Editing a minibinder against an Acidobacteriota solute-binding protein

The target is a solute-binding protein family 3/N-terminal domain-containing protein from an Acidobacteriota bacterium.

Target sequence: MRRLLGMLLLVAAPFYSTHRARACGDKLLILGRPLHFRSRPASILAYAPPGSALEPMLASQQWTTAIAKGRHRVIVILTPERLFQVLKAERFDLILVAWAEATESPARVAGTSFPAVVVPVVANVSRENFRNAEKQYGVAIKSTGKSGEYLSEIDRAVGLHDLRMEAAARGKKNQNRGS

Starting binder sequence: PPPSPFAAALARAALAARQRDPDRREFRFEATVKGPDGDRRFEARARLKDGHLRIDVTEIDKNGERAEMIFDLPPPQ

Predicted starting complex, target first:
Amino acid sequence: MRRLLGMLLLVAAPFYSTHRARACGDKLLILGRPLHFRSRPASILAYAPPGSALEPMLASQQWTTAIAKGRHRVIVILTPERLFQVLKAERFDLILVAWAEATESPARVAGTSFPAVVVPVVANVSRENFRNAEKQYGVAIKSTGKSGEYLSEIDRAVGLHDLRMEAAARGKKNQNRGS
Amino acid sequence: PPPSPFAAALARAALAARQRDPDRREFRFEATVKGPDGDRRFEARARLKDGHLRIDVTEIDKNGERAEMIFDLPPPQ
């Protein structure tokens, strides 16, 4: 019943609520068409050592189109030593890594980069592989996507980053009061 | 494993541009990278940061859309 409210009654009230690709696309998993607020431009670190699944994606026109449309700032880092050095000195909203390497990289990255969101890039996309990466990290990007898909997943990842910032701020207040 | 052809081409172009004016801390150059869909042209600006080349790359597609990415590359040595 609550799902039907989101789905049908809103369609009747509100063409101003607005859009479009049916189902959902990059949107919240609410059926029907709510207002969509595009996330802010993000600072993105892409960790792409030689041979990583990120290389063809970063060079693709679909990726560069998405970055231009979203006005995102992307920096590409090629070695683990430089990755660690840069993460100490600079802040990023998102960190893209190949999913195949994410199990070793996330621990080092997570320990030095909070609240940045680690976004796995999945090369050999099967439904199972992508779903597993998304379950593990909350968000994932297909290496061979279209620009709209890249924009959508980046928007989701920025949203997740902002939720982490809110939760951290809330936990800090509780910690200061609870003891 | 060897660097990607894209990163290698950017590094070679940056080195050549730096050799023309080695006292500059920031310099501009152009790069063309061959790909399976033809040549892609890039305007670039390089600077040193922490002993690395940071190359700010702008690609302009045929529709005039601009995409910018920064490549942080080790110096060639």
């Amino acid at each position: 019943m609550r799902r039907l409210l989101g789905m049908l009654l809103l369609v009747a009230a509100p063409f101003y609520s607005t859009h479009r690709a049916r189902a959902c696309g990059d949107k919240l998993l609410i059926l029907g068409r709510p207002l969509h607020f595009r996330s802010r431009p993000a600072s993105i670190l892409a960790y792409a050592p030689p041979g990583s699944a990120l290389e063809p994606m970063l060079a693709s026109q679909q990726w560069t189109t998405a970055i231009a449309k979203g006005r995102h700032r992307v920096i590409v880092i090629l070695t683990p030593e430089r990755l660690f050095q840069v993460l100490k000195a600079e802040r990023f909203d998102l960190i893209l890594v190949a999913w195949a390497e994410a199990t070793e990289s996330p621990a080092r990255v997570a320990g030095t980069s909070f609240p940045a969101v680690v976004v796995p890039v999945v090369a050999n996309v099967s439904r199972e592989n992508f779903r597993n990466a998304e379950k593990q990290y909350g968000v994932a990007i297909k290496s061979t996507g279209k620009s709209g898909e890249y924009l959508s997943e980046i928007d989701r990842a920025v949203g997740l980053h902002d939720l982490r910032m809110e939760a951290a701020a809330r936990g800090k207040k509780n910690q200061n009061r609870g003891s | 494993p060897p660097p990607s052809p894209f990163a290698a081409a950017l590094a070679r172009a940056a080195l050549a541009a730096r050799q023309r004016d080695p006292d500059r801390r920031e310099f501009r150059f152009e790069a063309t990278v061959k790909g399976p869909d033809g040549d892609r042209r890039f305007e670039a600006r390089a600077r040193l940061k922490d002993g690395h080349l940071r190359i700010d790359v702008t690609e302009i597609d045929k529709n005039g859309e601009r995409a910018e990415m920064i490549f942080d590359l080790p110096p060639p040595q």

All structures and binding effects here are predicted by computer, and none has been measured.

What does A13->M + E68->T do to the starting binder, the first parent? Binder A13 has no lasting target contact, and E68 grazes target I67 and H72. The candidate is superior by the score and becomes the parent. M13 stays unengaged, while T68 adds a light touch on target V74 as the binder repositions. Threonine suits a strand, which may help, but the contacts explain little.

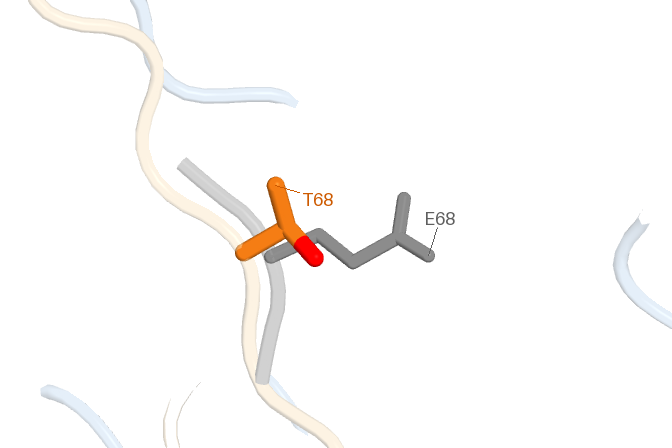
E68->T, with no target residue near enough to draw; close-ups show old side chains in gray, new ones in orange and target residues in blue. Only one of the repeated predictions is pictured each time, with dashes for its possible hydrogen bonds; the text goes by what most predictions agree on, which may be fewer bonds.

How does M69->F + D72->G fare? Binder M69 rests against target L58, W63 and V74. D72 pairs its backbone with target V76, leans on I77 and R82, and forms a salt bridge with R82. By the score, the result is far inferior. No reliable pose emerges. Glycine removes the charge and may loosen the strand, though the rigid phenylalanine could also fit poorly.

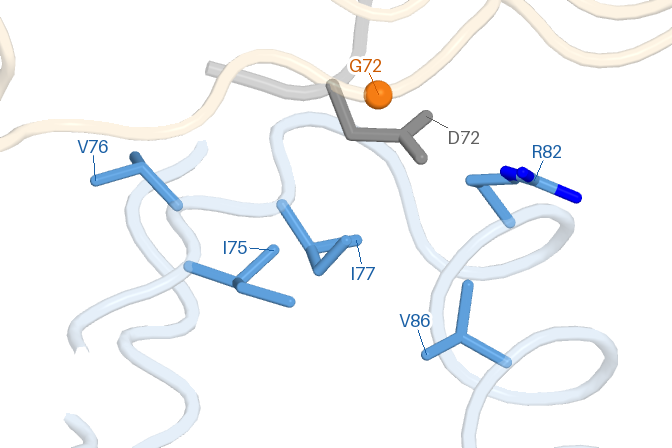
D72->G with target I75, V76, I77, R82 and V86.

What about P2->R + D72->I? Binder P2 brushes target P50, and D72 has the contacts just described. This candidate is far inferior by the score. R2 still only brushes P50. I72 keeps the backbone pairing and packing but cannot form the salt bridge, and binder D50 loses its own bridge to target R82. Leaving that arginine without acidic partners is the likely cost.

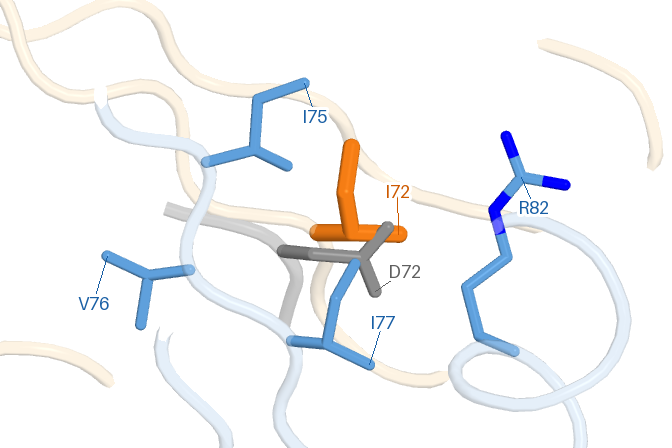
D72->I with target I75, V76, I77 and R82.

Where does F6->T + E26->Y + R40->L lead? Binder F6 lies against target L8, E26 has no partner, and R40 hydrogen-bonds to the backbone of target A59 and rests on Q61. The score marks the candidate inferior. T6 and Y26 make no lasting contact, and L40 meets target F15 instead. Losing either the aromatic packing or the hydrogen bond could be responsible.

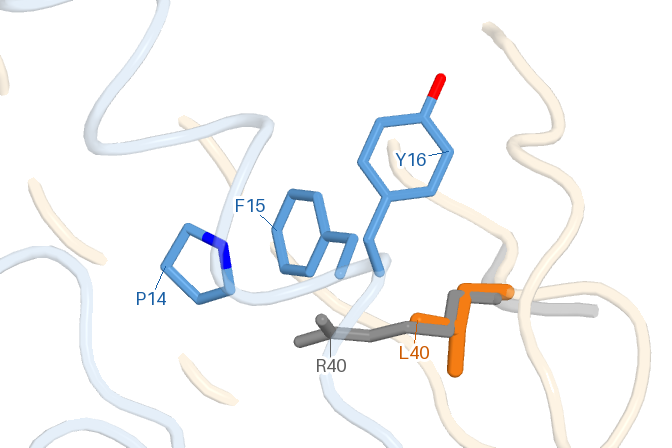
R40->L with target P14, F15 and Y16.

Does P3->V + H52->Y matter? Binder P3 skims target P50, and H52 sits against target R82. The score is about level, so the parent stays. V3 lightly touches target E55 and L58, while Y52 lies against R82, apparently one ring standing in for another.

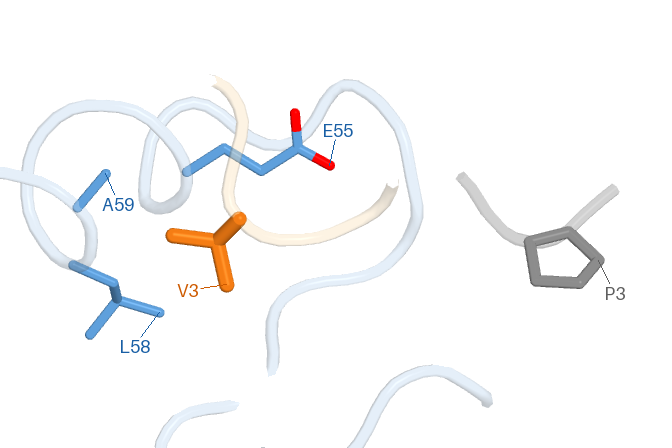
P3->V with target E55, L58 and A59.

What follows from P3->I + P5->M + M69->Q? Binder P3 skims target P50, P5 has no partner, and M69 contacts target L58, W63 and V74. Superior by the score, this candidate becomes the parent. I3 settles against target L58, and M5 remains free. Q69 keeps the V74 contact and hydrogen-bonds to W63 and the L58 backbone. Its amide seems to satisfy polar groups in a largely greasy patch, though the credit cannot be divided among the edits.

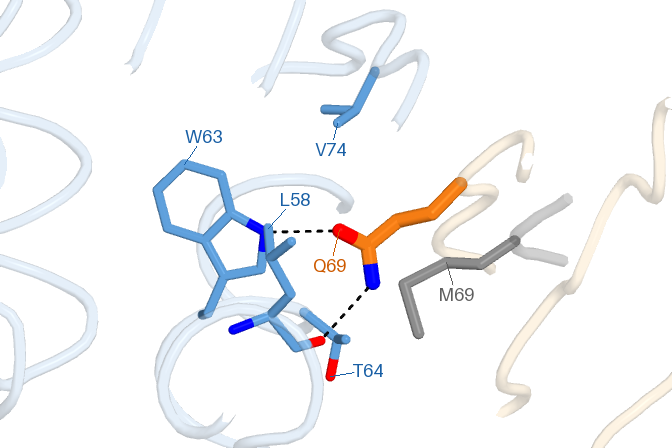
M69->Q with target L58, W63, T64 and V74.

How does A8->Y + R40->K compare? Binder A8 has no partner, while R40 engages target Q61 and the A59 backbone. It roughly ties by the score and is set aside. Y8 reaches target L78, and K40 hydrogen-bonds to Q61 but gives up A59. Binder M13 and H52 also gain contacts with target L8 and R82, respectively. Gains and losses may cancel.

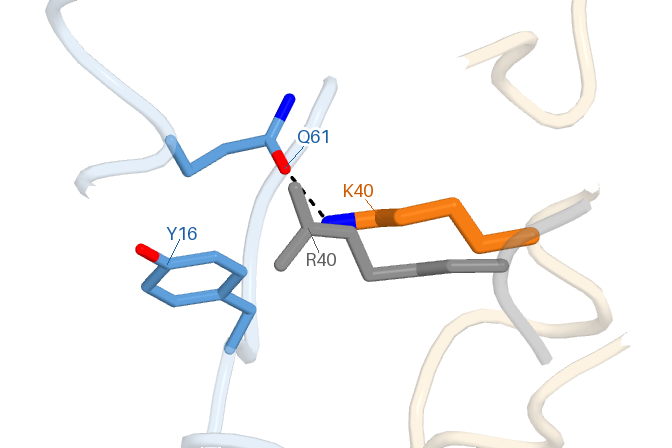
R40->K with target Y16 and Q61.

What happens with I3->A + A9->L? Binder I3 rests on target L58, and A9 has no lasting contact. The score hardly moves, and the parent stands. A3 meets target A59 instead, while L9 finds nothing, suggesting that position 3 does not require bulk.

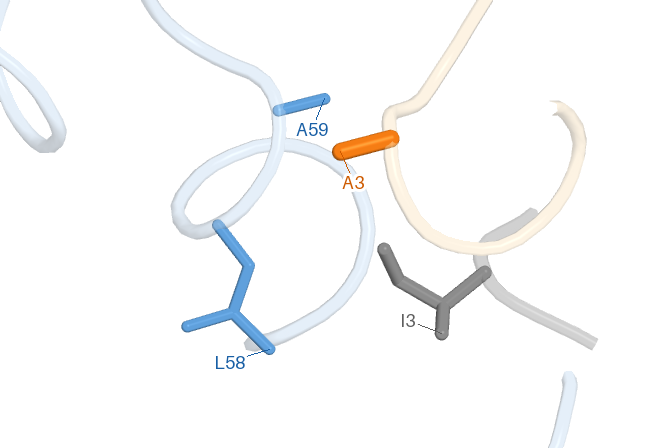
I3->A with target L58 and A59.

How do the shorter side chains of E59->D + R66->T perform? Binder E59 hydrogen-bonds to target T64, and R66 grazes target A68. The candidate is inferior by the score. D59 keeps the bond and lies against T64, and T66 still grazes A68. The binder moves and even gains contacts, so these do not explain the decline.

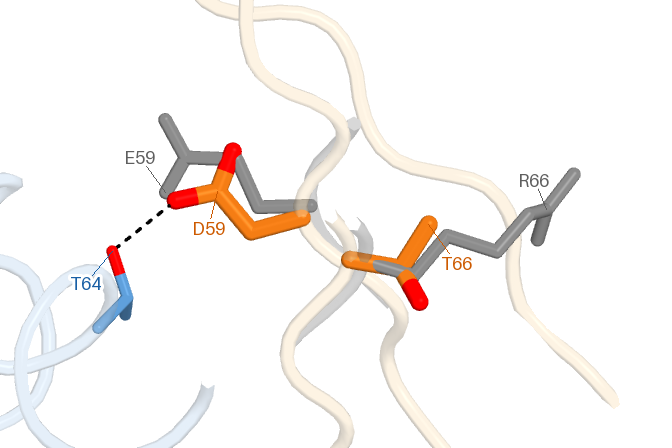
E59->D and R66->T with target T64.

What comes of R24->Q + E30->Q? Binder R24 has no partner, and E30 just reaches target L10. The two designs are about even by the score, so neither edit is kept. Q24 stays free, and Q30 pairs its backbone with target V11, a bond that needs no particular side chain and may simply reflect the altered pose.

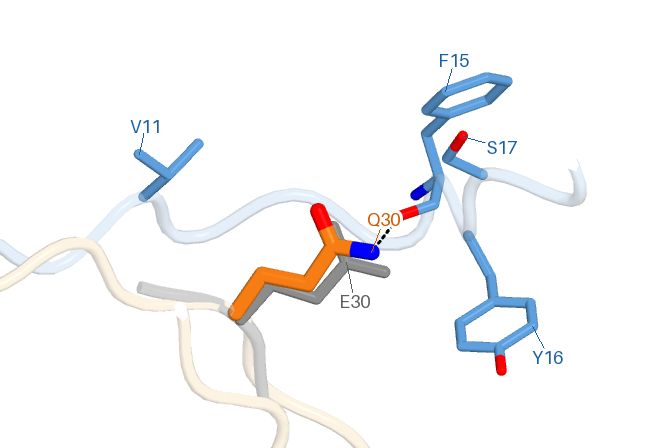
E30->Q with target V11, F15, Y16 and S17.

What is the effect of D50->A + A67->G? Binder D50 now only brushes target R82, while A67 nestles against target T64, I67 and A68. The score shows no real difference, and the parent remains. A50 loses touch, and G67 merely skims T64 and A68. A new hydrogen bond from binder E59 to target Q61 may compensate.

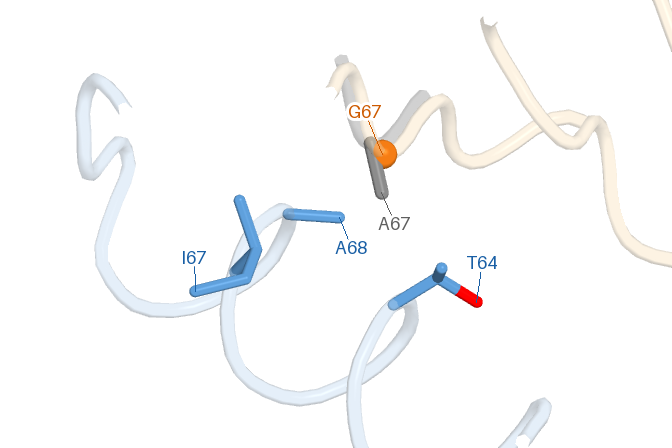
A67->G with target T64, I67 and A68.

Does P1->H + A44->V change anything? Neither binder residue has a lasting contact in the parent. The candidate is comparable by the score and is not adopted. H1 lies against target G51, and V44 finds no partner. A contact at a probably mobile chain end may be worth little.

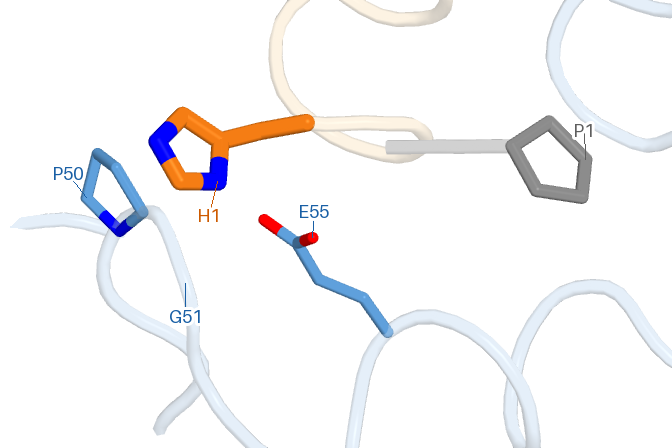
P1->H with target P50, G51 and E55.

How does F42->H + D72->N turn out? Binder F42 has no steady partner, while D72 contacts target V76 and I77 and bridges to R82. The score rates it far inferior. No trustworthy pose is found. Asparagine resembles aspartate without the charge, so the salt bridge is again implicated, as with glycine and isoleucine. Each came with another edit, however, and H42 might disturb the binder's fold.

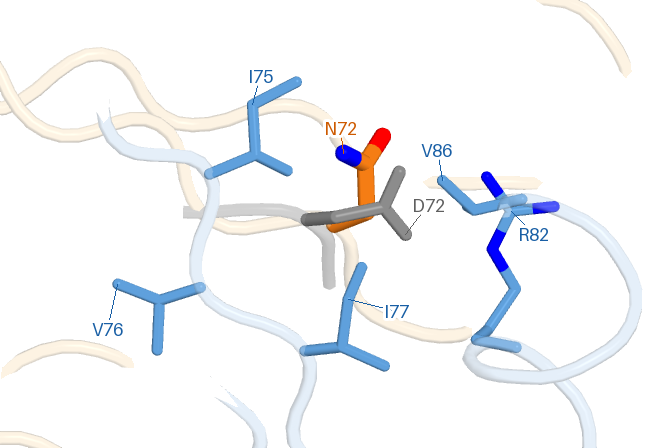
D72->N with target I75, V76, I77, R82 and V86.

What does A8->Y + P74->E bring? Neither binder residue holds a target contact in the parent. The candidate proves superior by the score and takes over as parent. Y8 covers target L78, E74 lies against target R82, and binder H52 hydrogen-bonds to R82, although D72 no longer packs against it. Since Y8 brought no net gain alongside K40, either the extra acid near R82 helps or K40 masked the tyrosine's benefit.

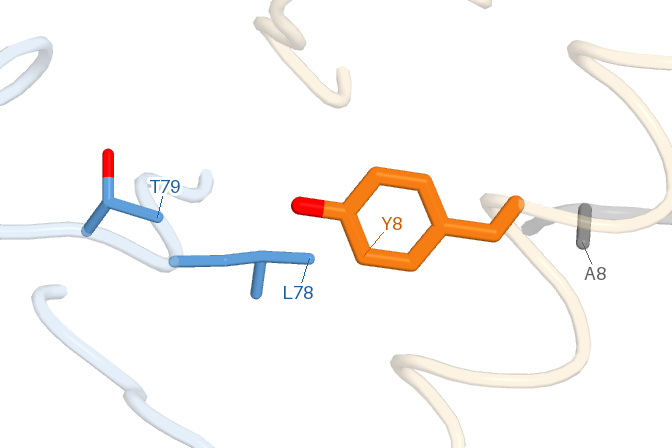
A8->Y with target L78 and T79.

Where does N63->H + R66->D stand? Binder N63 has no partner, and R66 skims target T18 and A68. It is essentially level by the score, leaving the parent in place. H63 stays free, D66 skims A68, and binder S4 gains hydrogen bonds to target E55. Such slight contact may explain why position 66 tolerates a charge reversal.

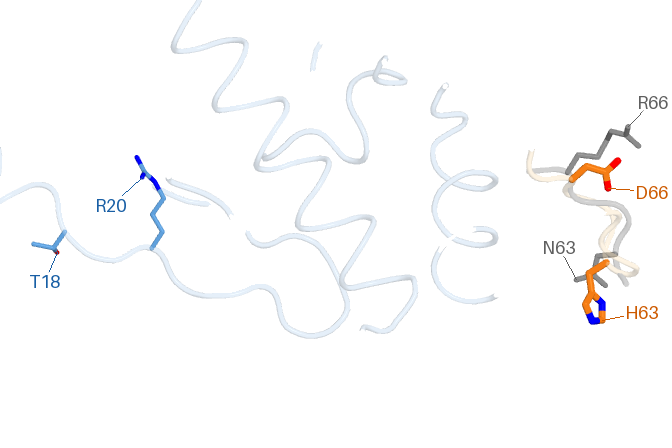
R66->D and N63->H with target T18 and R20.

What does A7->I + R25->T do? Both binder residues lack lasting target contacts. By the score this candidate is superior, and it becomes the parent. I7 lightly touches target L78, T25 stays free, and binder S4 hydrogen-bonds to target E55. The helix may sit better, but those S4 bonds also appeared in the previous candidate without a gain, so the cause is uncertain.

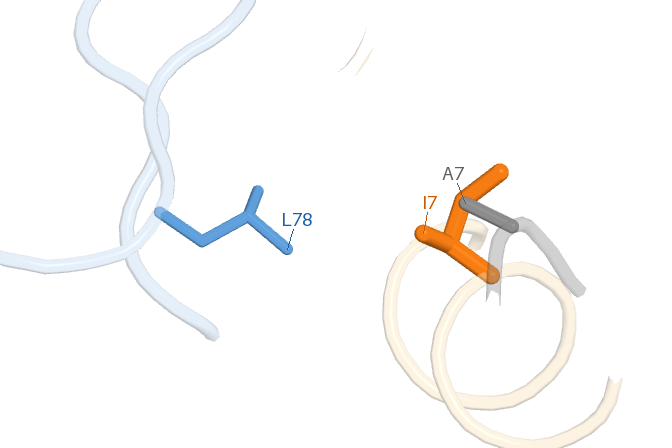
A7->I with target L78.

How does S4->A + L73->K fare? Binder S4 rests on target P50 and hydrogen-bonds to E55 through both backbone and side chain, while L73 grazes target R82. The outcome is far inferior by the score. A4 only brushes E55, and K73 brushes target L78. Binder I3 loses its backbone bond to E55, and Y8 leaves L78. Removing the hydroxyl may unseat the helix, or the positive lysine may be unwelcome near R82.

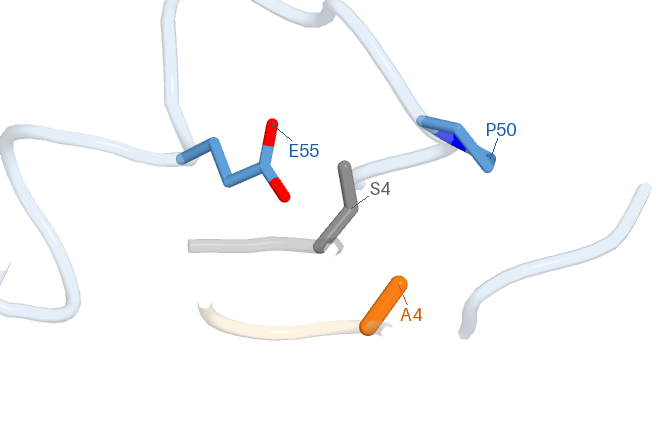
S4->A with target P50 and E55.

The best design overall carries P3->I + P5->M + A7->I + A8->Y + A13->M + R25->T + E68->T + M69->Q + P74->E. It is far superior to the start by the score, and its interface is predicted with confidence.

Final binder sequence: PPISMFIYALARMALAARQRDPDRTEFRFEATVKGPDGDRRFEARARLKDGHLRIDVTEIDKNGERATQIFDLEPPQ

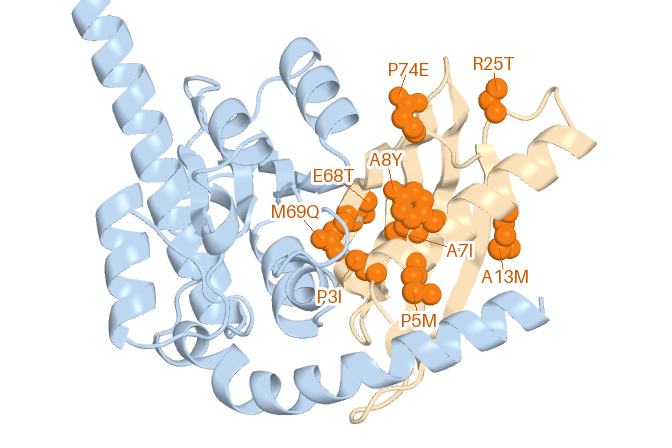
The final complex, with the target pale blue, the binder pale orange and side chains that differ from the start as orange spheres.

The predictions favor a binder strand whose positions 70 and 72 pair with the target backbone at V74 and V76, with hydrophobic I70 and F71 covering target I75 and V76. The clearest preference is for aspartate at binder 72, bridging to target R82, with E74 and a ring at 52 alongside. Binder Q69 supplies an amide for target W63 and the L58 backbone. On the helix, the favored arrangement is serine at 4 for target E55, a nonpolar residue at 3 near target L58 and A59, and tyrosine at 8 over target L78. Binder R40, R54 and E59 add polar links to target A59, E90 and T64, respectively.

Because the edits came in groups, these assignments remain inferences. The predictions argue most strongly against neutralizing binder D72 or combining alanine at 4 with lysine at 73, and they give little reward for stray new contacts at the edge of the interface.